A nanobody against the cobalt transporter subunit CbiO

The target was CbiO from Enterobacterales, the ATPase component of the energizing module of a cobalt ECF transporter. The sequence used may represent only one domain of the protein.

Target sequence: MAISSHDIDLIYEISDAVYVLRRGEVLAHGEPGEVFARSELMAQAGLTQPWLVKLHAQLGLPLCKTEENFLRGCEATR

Starting nanobody (VHH): QVQLQESGGGLVQAGGSLRLSCAASGSISSIDPMGWYRQAPGKQREFVAISRGTIIYYAGSVKGRFTISRDNAKNTVYLQMNSLEPEDTAVYYCNVLQGNGLYWGQGTQVTVSA

Predicted complex (target, then binder):
Amino acid sequence: MAISSHDIDLIYEISDAVYVLRRGEVLAHGEPGEVFARSELMAQAGLTQPWLVKLHAQLGLPLCKTEENFLRGCEATR
Amino acid sequence: QVQLQESGGGLVQAGGSLRLSCAASGSISSIDPMGWYRQAPGKQREFVAISRGTIIYYAGSVKGRFTISRDNAKNTVYLQMNSLEPEDTAVYYCNVLQGNGLYWGQGTQVTVSA
């Protein structure tokens, strides 16, 4: 099954926990921001990283949960 | 595979303006982030601006002075730099995140004299 970039971006924003599989084996599980940030893991699973995660993992920008949060500079509500 | 080519750098006096261009080859979608980083001598490469679809985000140091824009039909991203200061002197690099890959141009020199 092929997962589109739109699907992975949505899964990232709505999920509290994720499992990444390859050939029926769990490669990793946990908090989506931590799991999806592992670029080599995602490549092994044949998945594209969510765009918010790509910015963090590959370009060093702050990790944001949603597009709306990113537009606010990833400021946490305190 | 994506190849990027920056242009538009040069020497300008403080207070002046420059416009950088970066043309990308290959299959680039409007939702693939494209942006600008810069590196001054002896310093680490630092974020300047990024564009993805309608989303635009700037480093605090350039916000209000620099404007990123994008022509998706030409696979080109631009950086309009106004009110330039000597501390903006750097090699400016264009990048794109396509798929799980990160691609960089070779850079264009911007020098701002006092």

The site was largely helical, with the target's hydrophobic W51, L55, L59, L61 and F70 accompanied by polar D9, K54, Q58 and E67. The nanobody met it with all three CDR loops and several framework residues. Numbering is sequential along each chain and follows no antibody scheme.

Binding was never measured, and every structure and effect described here came from computation. Each design added swaps to the baseline, the best nanobody up to that point, and was compared with it.

1. With I55L/L102M, the modelled interaction got weaker. In the starting nanobody, I55 of CDR2 lay against target W51, E67 and F70, and L102 of CDR3 against target Q58 and L59. Both swaps preserved hydrophobicity, so shape may have mattered, but no reliable pose emerged to show how. The baseline stood.

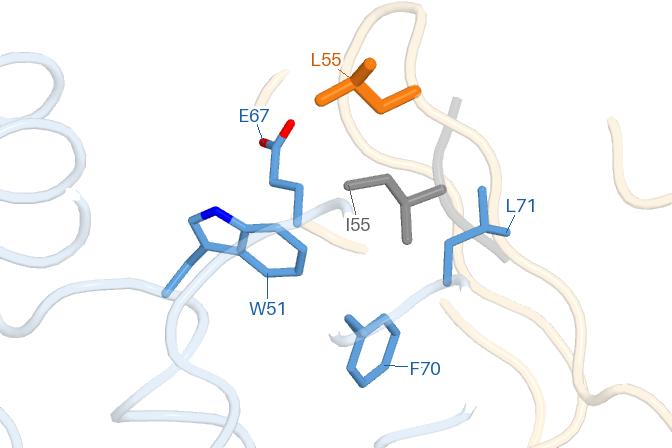
I55L beside target W51, E67, F70 and L71, with the old side chain gray, the new one orange and target residues blue. Each close-up shows one of several predicted models, with close polar atoms joined by dashes; a bond that most other predictions lack is treated as absent in the text.

2. Y57L/L97I/G99K was predicted to bind much more weakly and was dropped. Binder Y57 had touched target F70 and G73, binder L97 had rested on the target helix from K54 to L59, and the G99 backbone had hydrogen-bonded to target K54. The new complex was too uncertain to show which contact suffered.

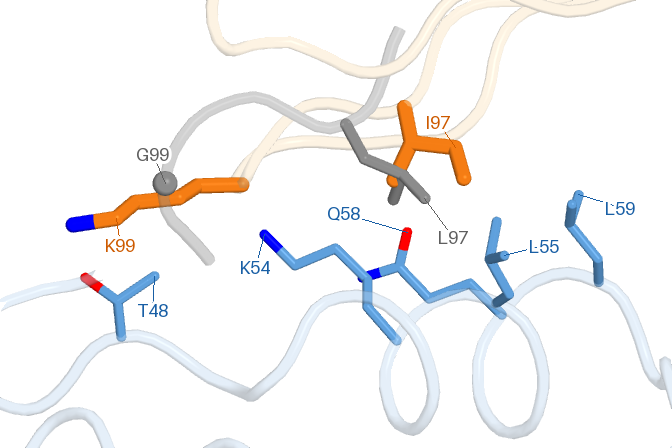
L97I and G99K with target T48, K54, L55, Q58 and L59.

3. N95L/G99N weakened the modelled interaction and was set aside. Binder N95 had only grazed target L59, whereas G99 had bonded through its backbone to target K54. Glycine allows turns that other residues resist, so replacing it may have strained CDR3, although no dependable pose confirmed this.

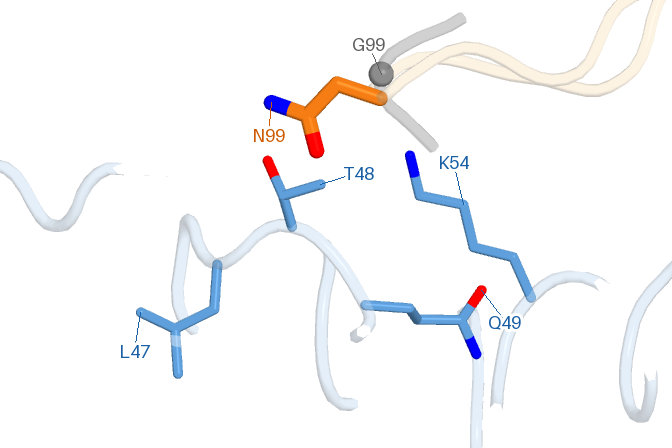
G99N, overlaid on the baseline pose, near target L47, T48, Q49 and K54.

4. I55L/L102I was predicted to bind more weakly, leaving the baseline unchanged. Its placement on the target was uncertain. The swap shared with design 1 suggested that leucine fitted poorly beside target W51, E67 and F70, but binder L102 had changed both times as well.

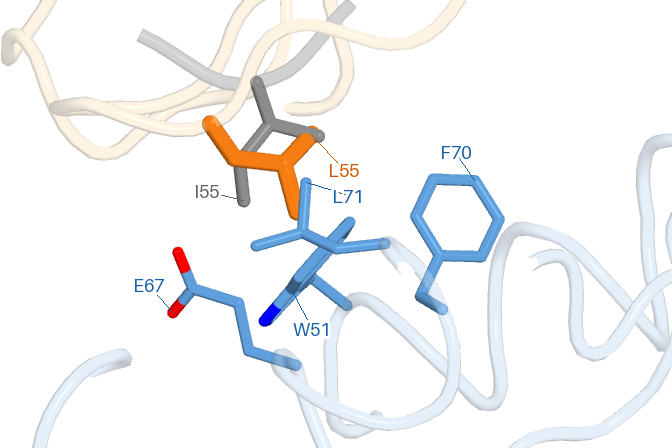
I55L among target W51, E67, F70 and L71.

5. With I55T/N100F, the modelled interaction got stronger, and this design became the baseline. Binder T55 gave up target W51, kept F70, reached L71 and hydrogen-bonded to E67, which an isoleucine side chain cannot do. Binder N100 had bonded to the backbone of target L47 and Q49 and touched T48. F100 instead lay against target S39, M42, A43 and Q49, retaining the backbone bond to Q58. A hydroxyl beside a carboxylate and a ring on a partly nonpolar patch were both plausible gains, but their effects could not be separated.

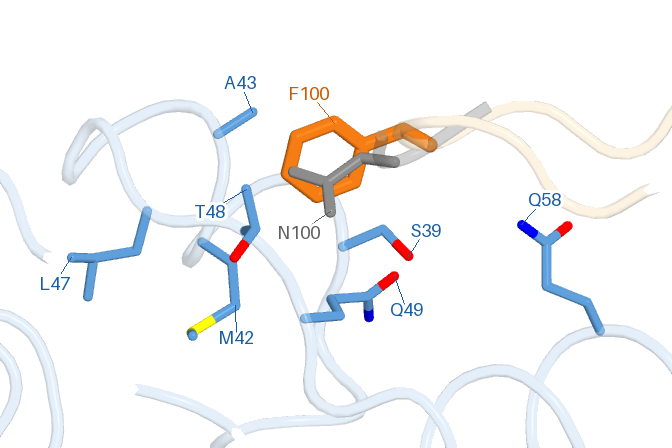
N100F with target S39, M42, A43, L47, T48, Q49 and Q58.

6. P33L/Y57K/L97S made the modelled interaction much weaker and was discarded. Binder P33 and L97 had both touched target L55, and binder Y57 had covered target F70. Much of the nonpolar face thus changed at once, but without a trustworthy pose the cause remained open.

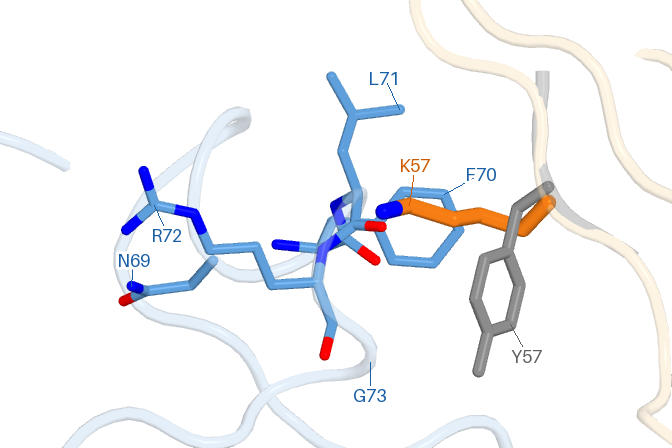
Y57K, overlaid on the baseline pose, beside target N69 through G73.

7. P33L/L97S was predicted to bind much more weakly, so the baseline stayed. Binder L33 touched target K54 in place of L55, and binder S97 exchanged leucine's broad packing for a hydrogen bond to target Q58. New contacts appeared elsewhere, including a salt bridge from binder D32 to target K54. However, binder Y37 and T55 lost their hydrogen bonds to the target's L59 backbone and E67, suggesting that the whole nanobody had shifted unfavorably.

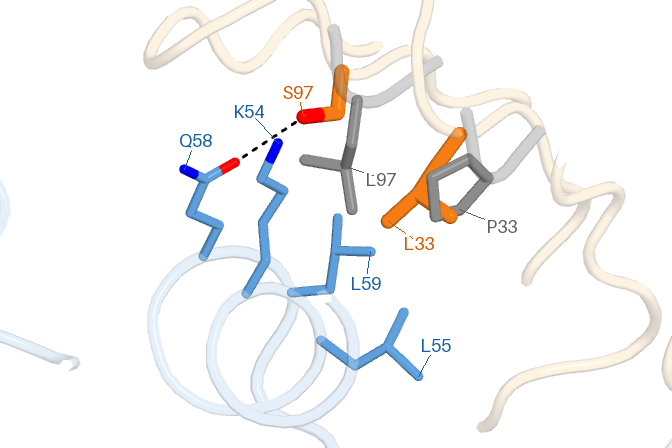
P33L and L97S facing target K54, L55, Q58 and L59.

8. I31R/I56K/F100D greatly weakened the modelled interaction and was not kept. Binder I31 and I56 had made only glancing contacts, while F100 had lain against target M42 and A43. Burying aspartate there would probably be costly, although all the swaps added charges and the pose was unresolved.

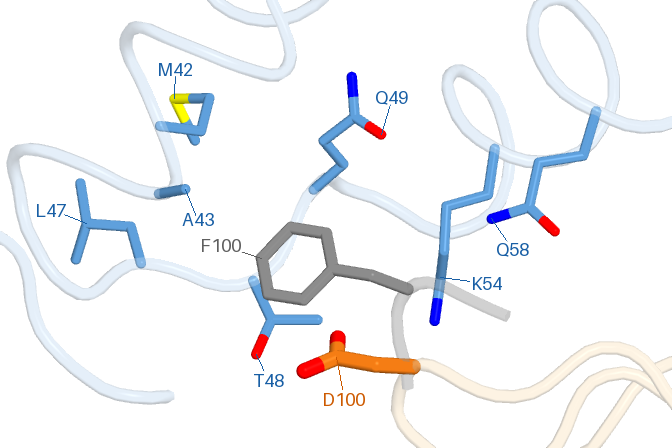
F100D near target M42, A43, Q49 and Q58.

9. I31S/P33L/L97S was predicted to bind more tightly and became the baseline. Binder L33 spanned target W51, K54 and L55, where proline had reached only L55. Binder S97 hydrogen-bonded to target K54 and Q58, while binder T55 lost touch with target L71. Only I31S separated this design from design 7, so it made the difference in this combination. Its contacts did not explain why: I31 had merely brushed target S5 and H6, and S31 had no lasting partner. It may have let CDR1 settle differently.

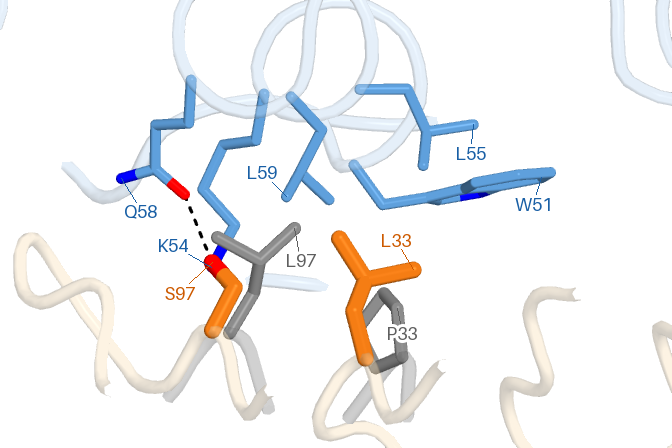
P33L and L97S with target W51, K54, L55, Q58 and L59.

10. Y57L/F100S left the modelled interaction much weaker and was rejected. Binder Y57 had covered target F70, L71 and G73, but leucine reached only F70. Binder S100 kept the backbone bond to target Q58 and lost the ring's packing on S39, M42, A43 and Q49. Reduced coverage at either position could have explained the decline.

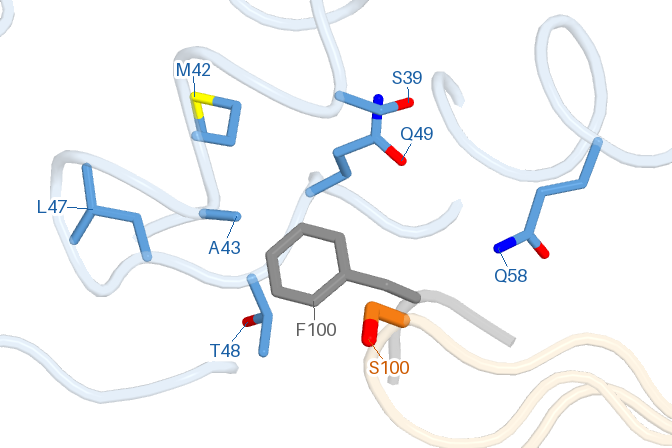
F100S beside target S39, M42, A43, Q49 and Q58.

11. For Y57N/S97E, predicted binding was much weaker, and the baseline held. The swaps removed the ring lying on target F70 and the small hydroxyl group bonded to target K54 and Q58. Glutamate can pair with lysine but may have been too long here; no reliable pose settled the question.

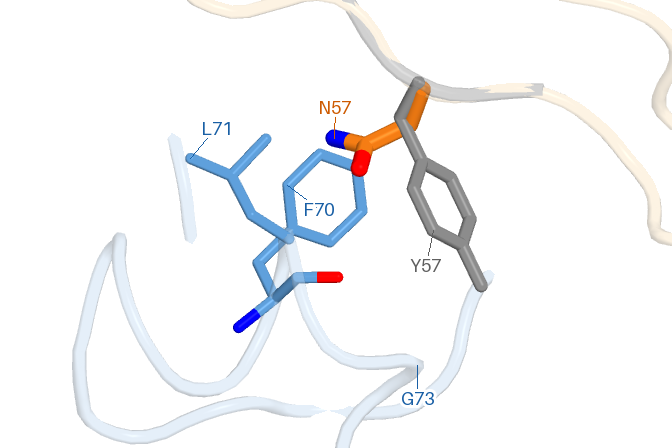
Y57N, overlaid on the baseline pose, with target F70, L71 and G73.

12. R52Y/L102I was predicted to bind much more weakly and went no further. Binder R52 had formed a salt bridge with target D9 while resting on W51, and tyrosine could not supply that charge. The pose was uncertain, however, and reshaping binder L102 beside target Q58 and L59 may also have contributed.

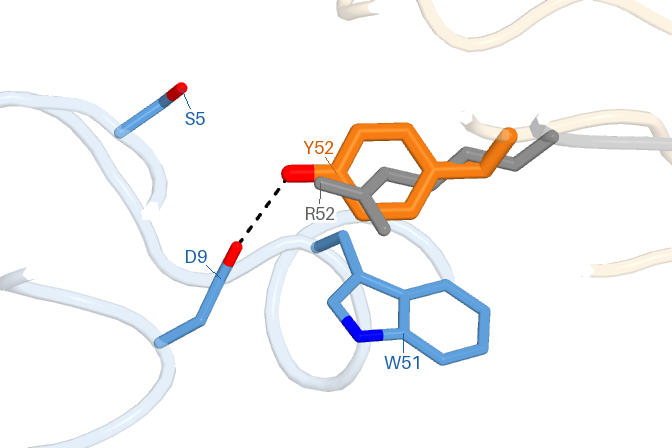
R52Y near target S5, D9 and W51.

13. With S97G/G99P, the modelled interaction got much weaker, and neither swap was retained. Glycine removed the hydroxyl that had bonded to target K54 and Q58, and proline constrained a backbone that had also engaged K54. CDR3 may have lost its shape, although the complex could not be modelled with confidence.

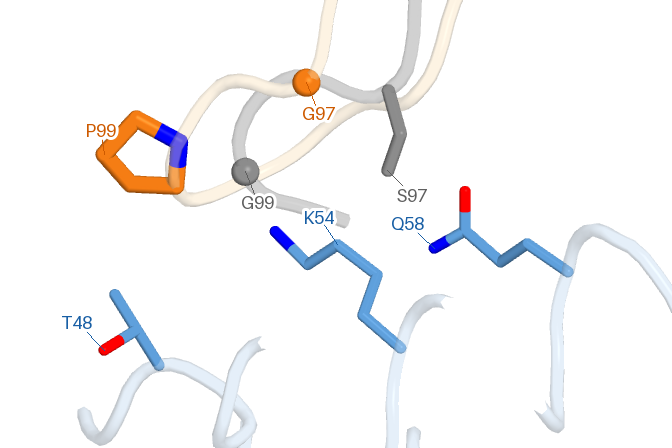
S97G and G99P beside target T48, K54 and Q58.

14. I56Y/Y57L/N95D was predicted to bind much more weakly and was dropped. Binder positions 56 and 95 still only skimmed the target. Binder L57 kept target F70 but lost L71 and G73, and binder I50 also came away from F70. Looser packing around that ring was one plausible cause.

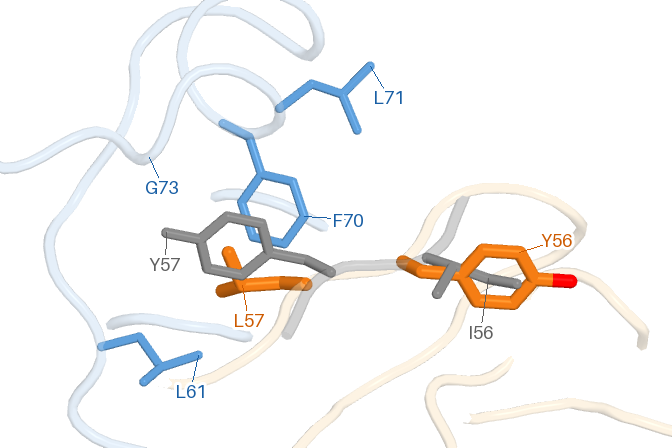
I56Y and Y57L with target L61, F70, L71 and G73.

15. G53L/Y57K strengthened the modelled interaction and became the baseline. Binder K57 gave up target L71 and G73 but lay against F70 and hydrogen-bonded to its backbone, while binder T55 regained target L71. Lysine offers both a nonpolar stem and a polar tip, which may explain the contrast with the leucine and asparagine designs. Y57K had also appeared in design 6, but alongside swaps that fared badly without it. Binder L53 made no persistent contact, yet an indirect contribution could not be excluded.

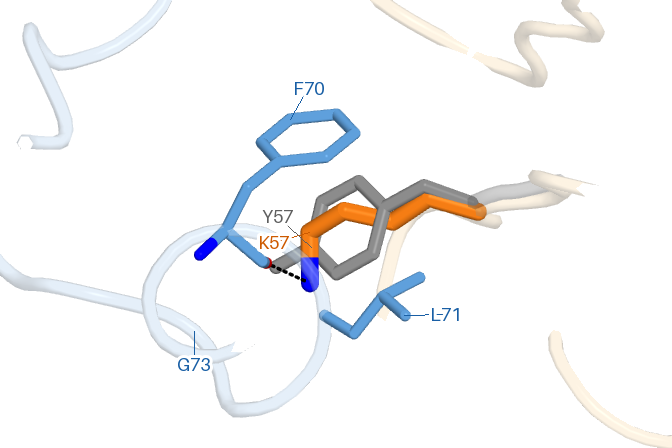
Y57K beside target F70, L71 and G73.

16. L33V/F100L/L102R made the modelled interaction much weaker, so the baseline remained. The swaps shrank the side chains facing target W51 and M42 and put a charge where the binder had touched target L59. Poorer nonpolar packing was a reasonable guess, but no dependable pose was obtained.

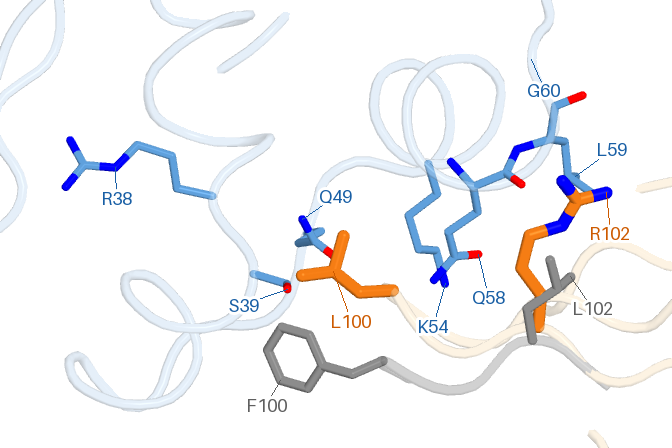
F100L and L102R, overlaid on the baseline pose, near target S39, Q49, Q58 and L59.

17. I50N/F100K/G101H was predicted to bind much more weakly and was discarded. Binder I50, against target L55 and F70, turned polar, and binder F100, against target M42 and A43, became charged. Binder G101, which had hardly met target Q58, gained bulk. Any of these could have hurt, and the binding geometry stayed uncertain.

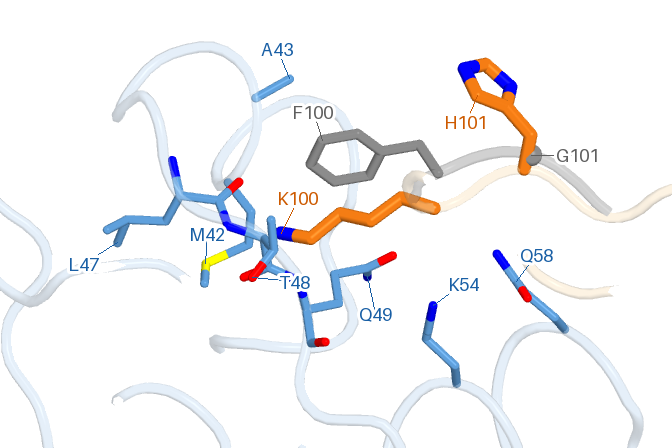
F100K and G101H, overlaid on the baseline pose, near target M42, A43, Q49 and Q58.

The best nanobody overall was design 15, carrying I31S/P33L/G53L/I55T/Y57K/L97S/N100F. It was predicted to bind much more tightly than the starting sequence, and its interface was modelled with confidence.

Final sequence: QVQLQESGGGLVQAGGSLRLSCAASGSISSSDLMGWYRQAPGKQREFVAISRLTTIKYAGSVKGRFTISRDNAKNTVYLQMNSLEPEDTAVYYCNVSQGFGLYWGQGTQVTVSA

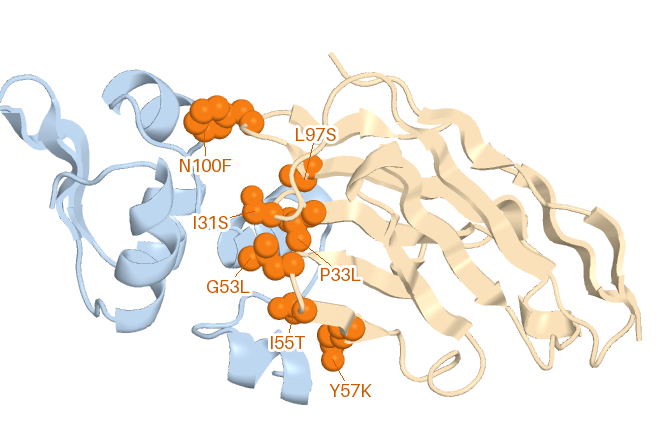
The final complex, with the target pale blue, the nanobody pale orange and side chains that differ from the start as orange spheres.

The predictions favored a binder that covered the target's hydrophobic surface with nonpolar side chains. Binder L33 and I50 between them met target W51, L55 and F70, binder Y37, L102 and W104 gathered on target L59, and binder F47 met target L61. An aromatic ring at binder position 100 extended this cover to target M42 and A43. The framework aromatics at 37, 47 and 104 were never varied.

Around this core, the predictions favored well-matched polar groups: arginine at binder position 52 for target D9, threonine at 55 for target E67, lysine at 57 for the target F70 backbone, and glycine at 99 for a backbone bond to target K54. Serine at 97 suited target K54 and Q58, but the P33L/L97S pair was favored only together with I31S.

The predictions disfavored designs that replaced binder R52, G99 or L102, made position 50 polar, put leucine at 55 or 57, or exchanged F100 for a smaller or charged residue. Because the swaps came in groups, these preferences apply most securely to the combinations tried.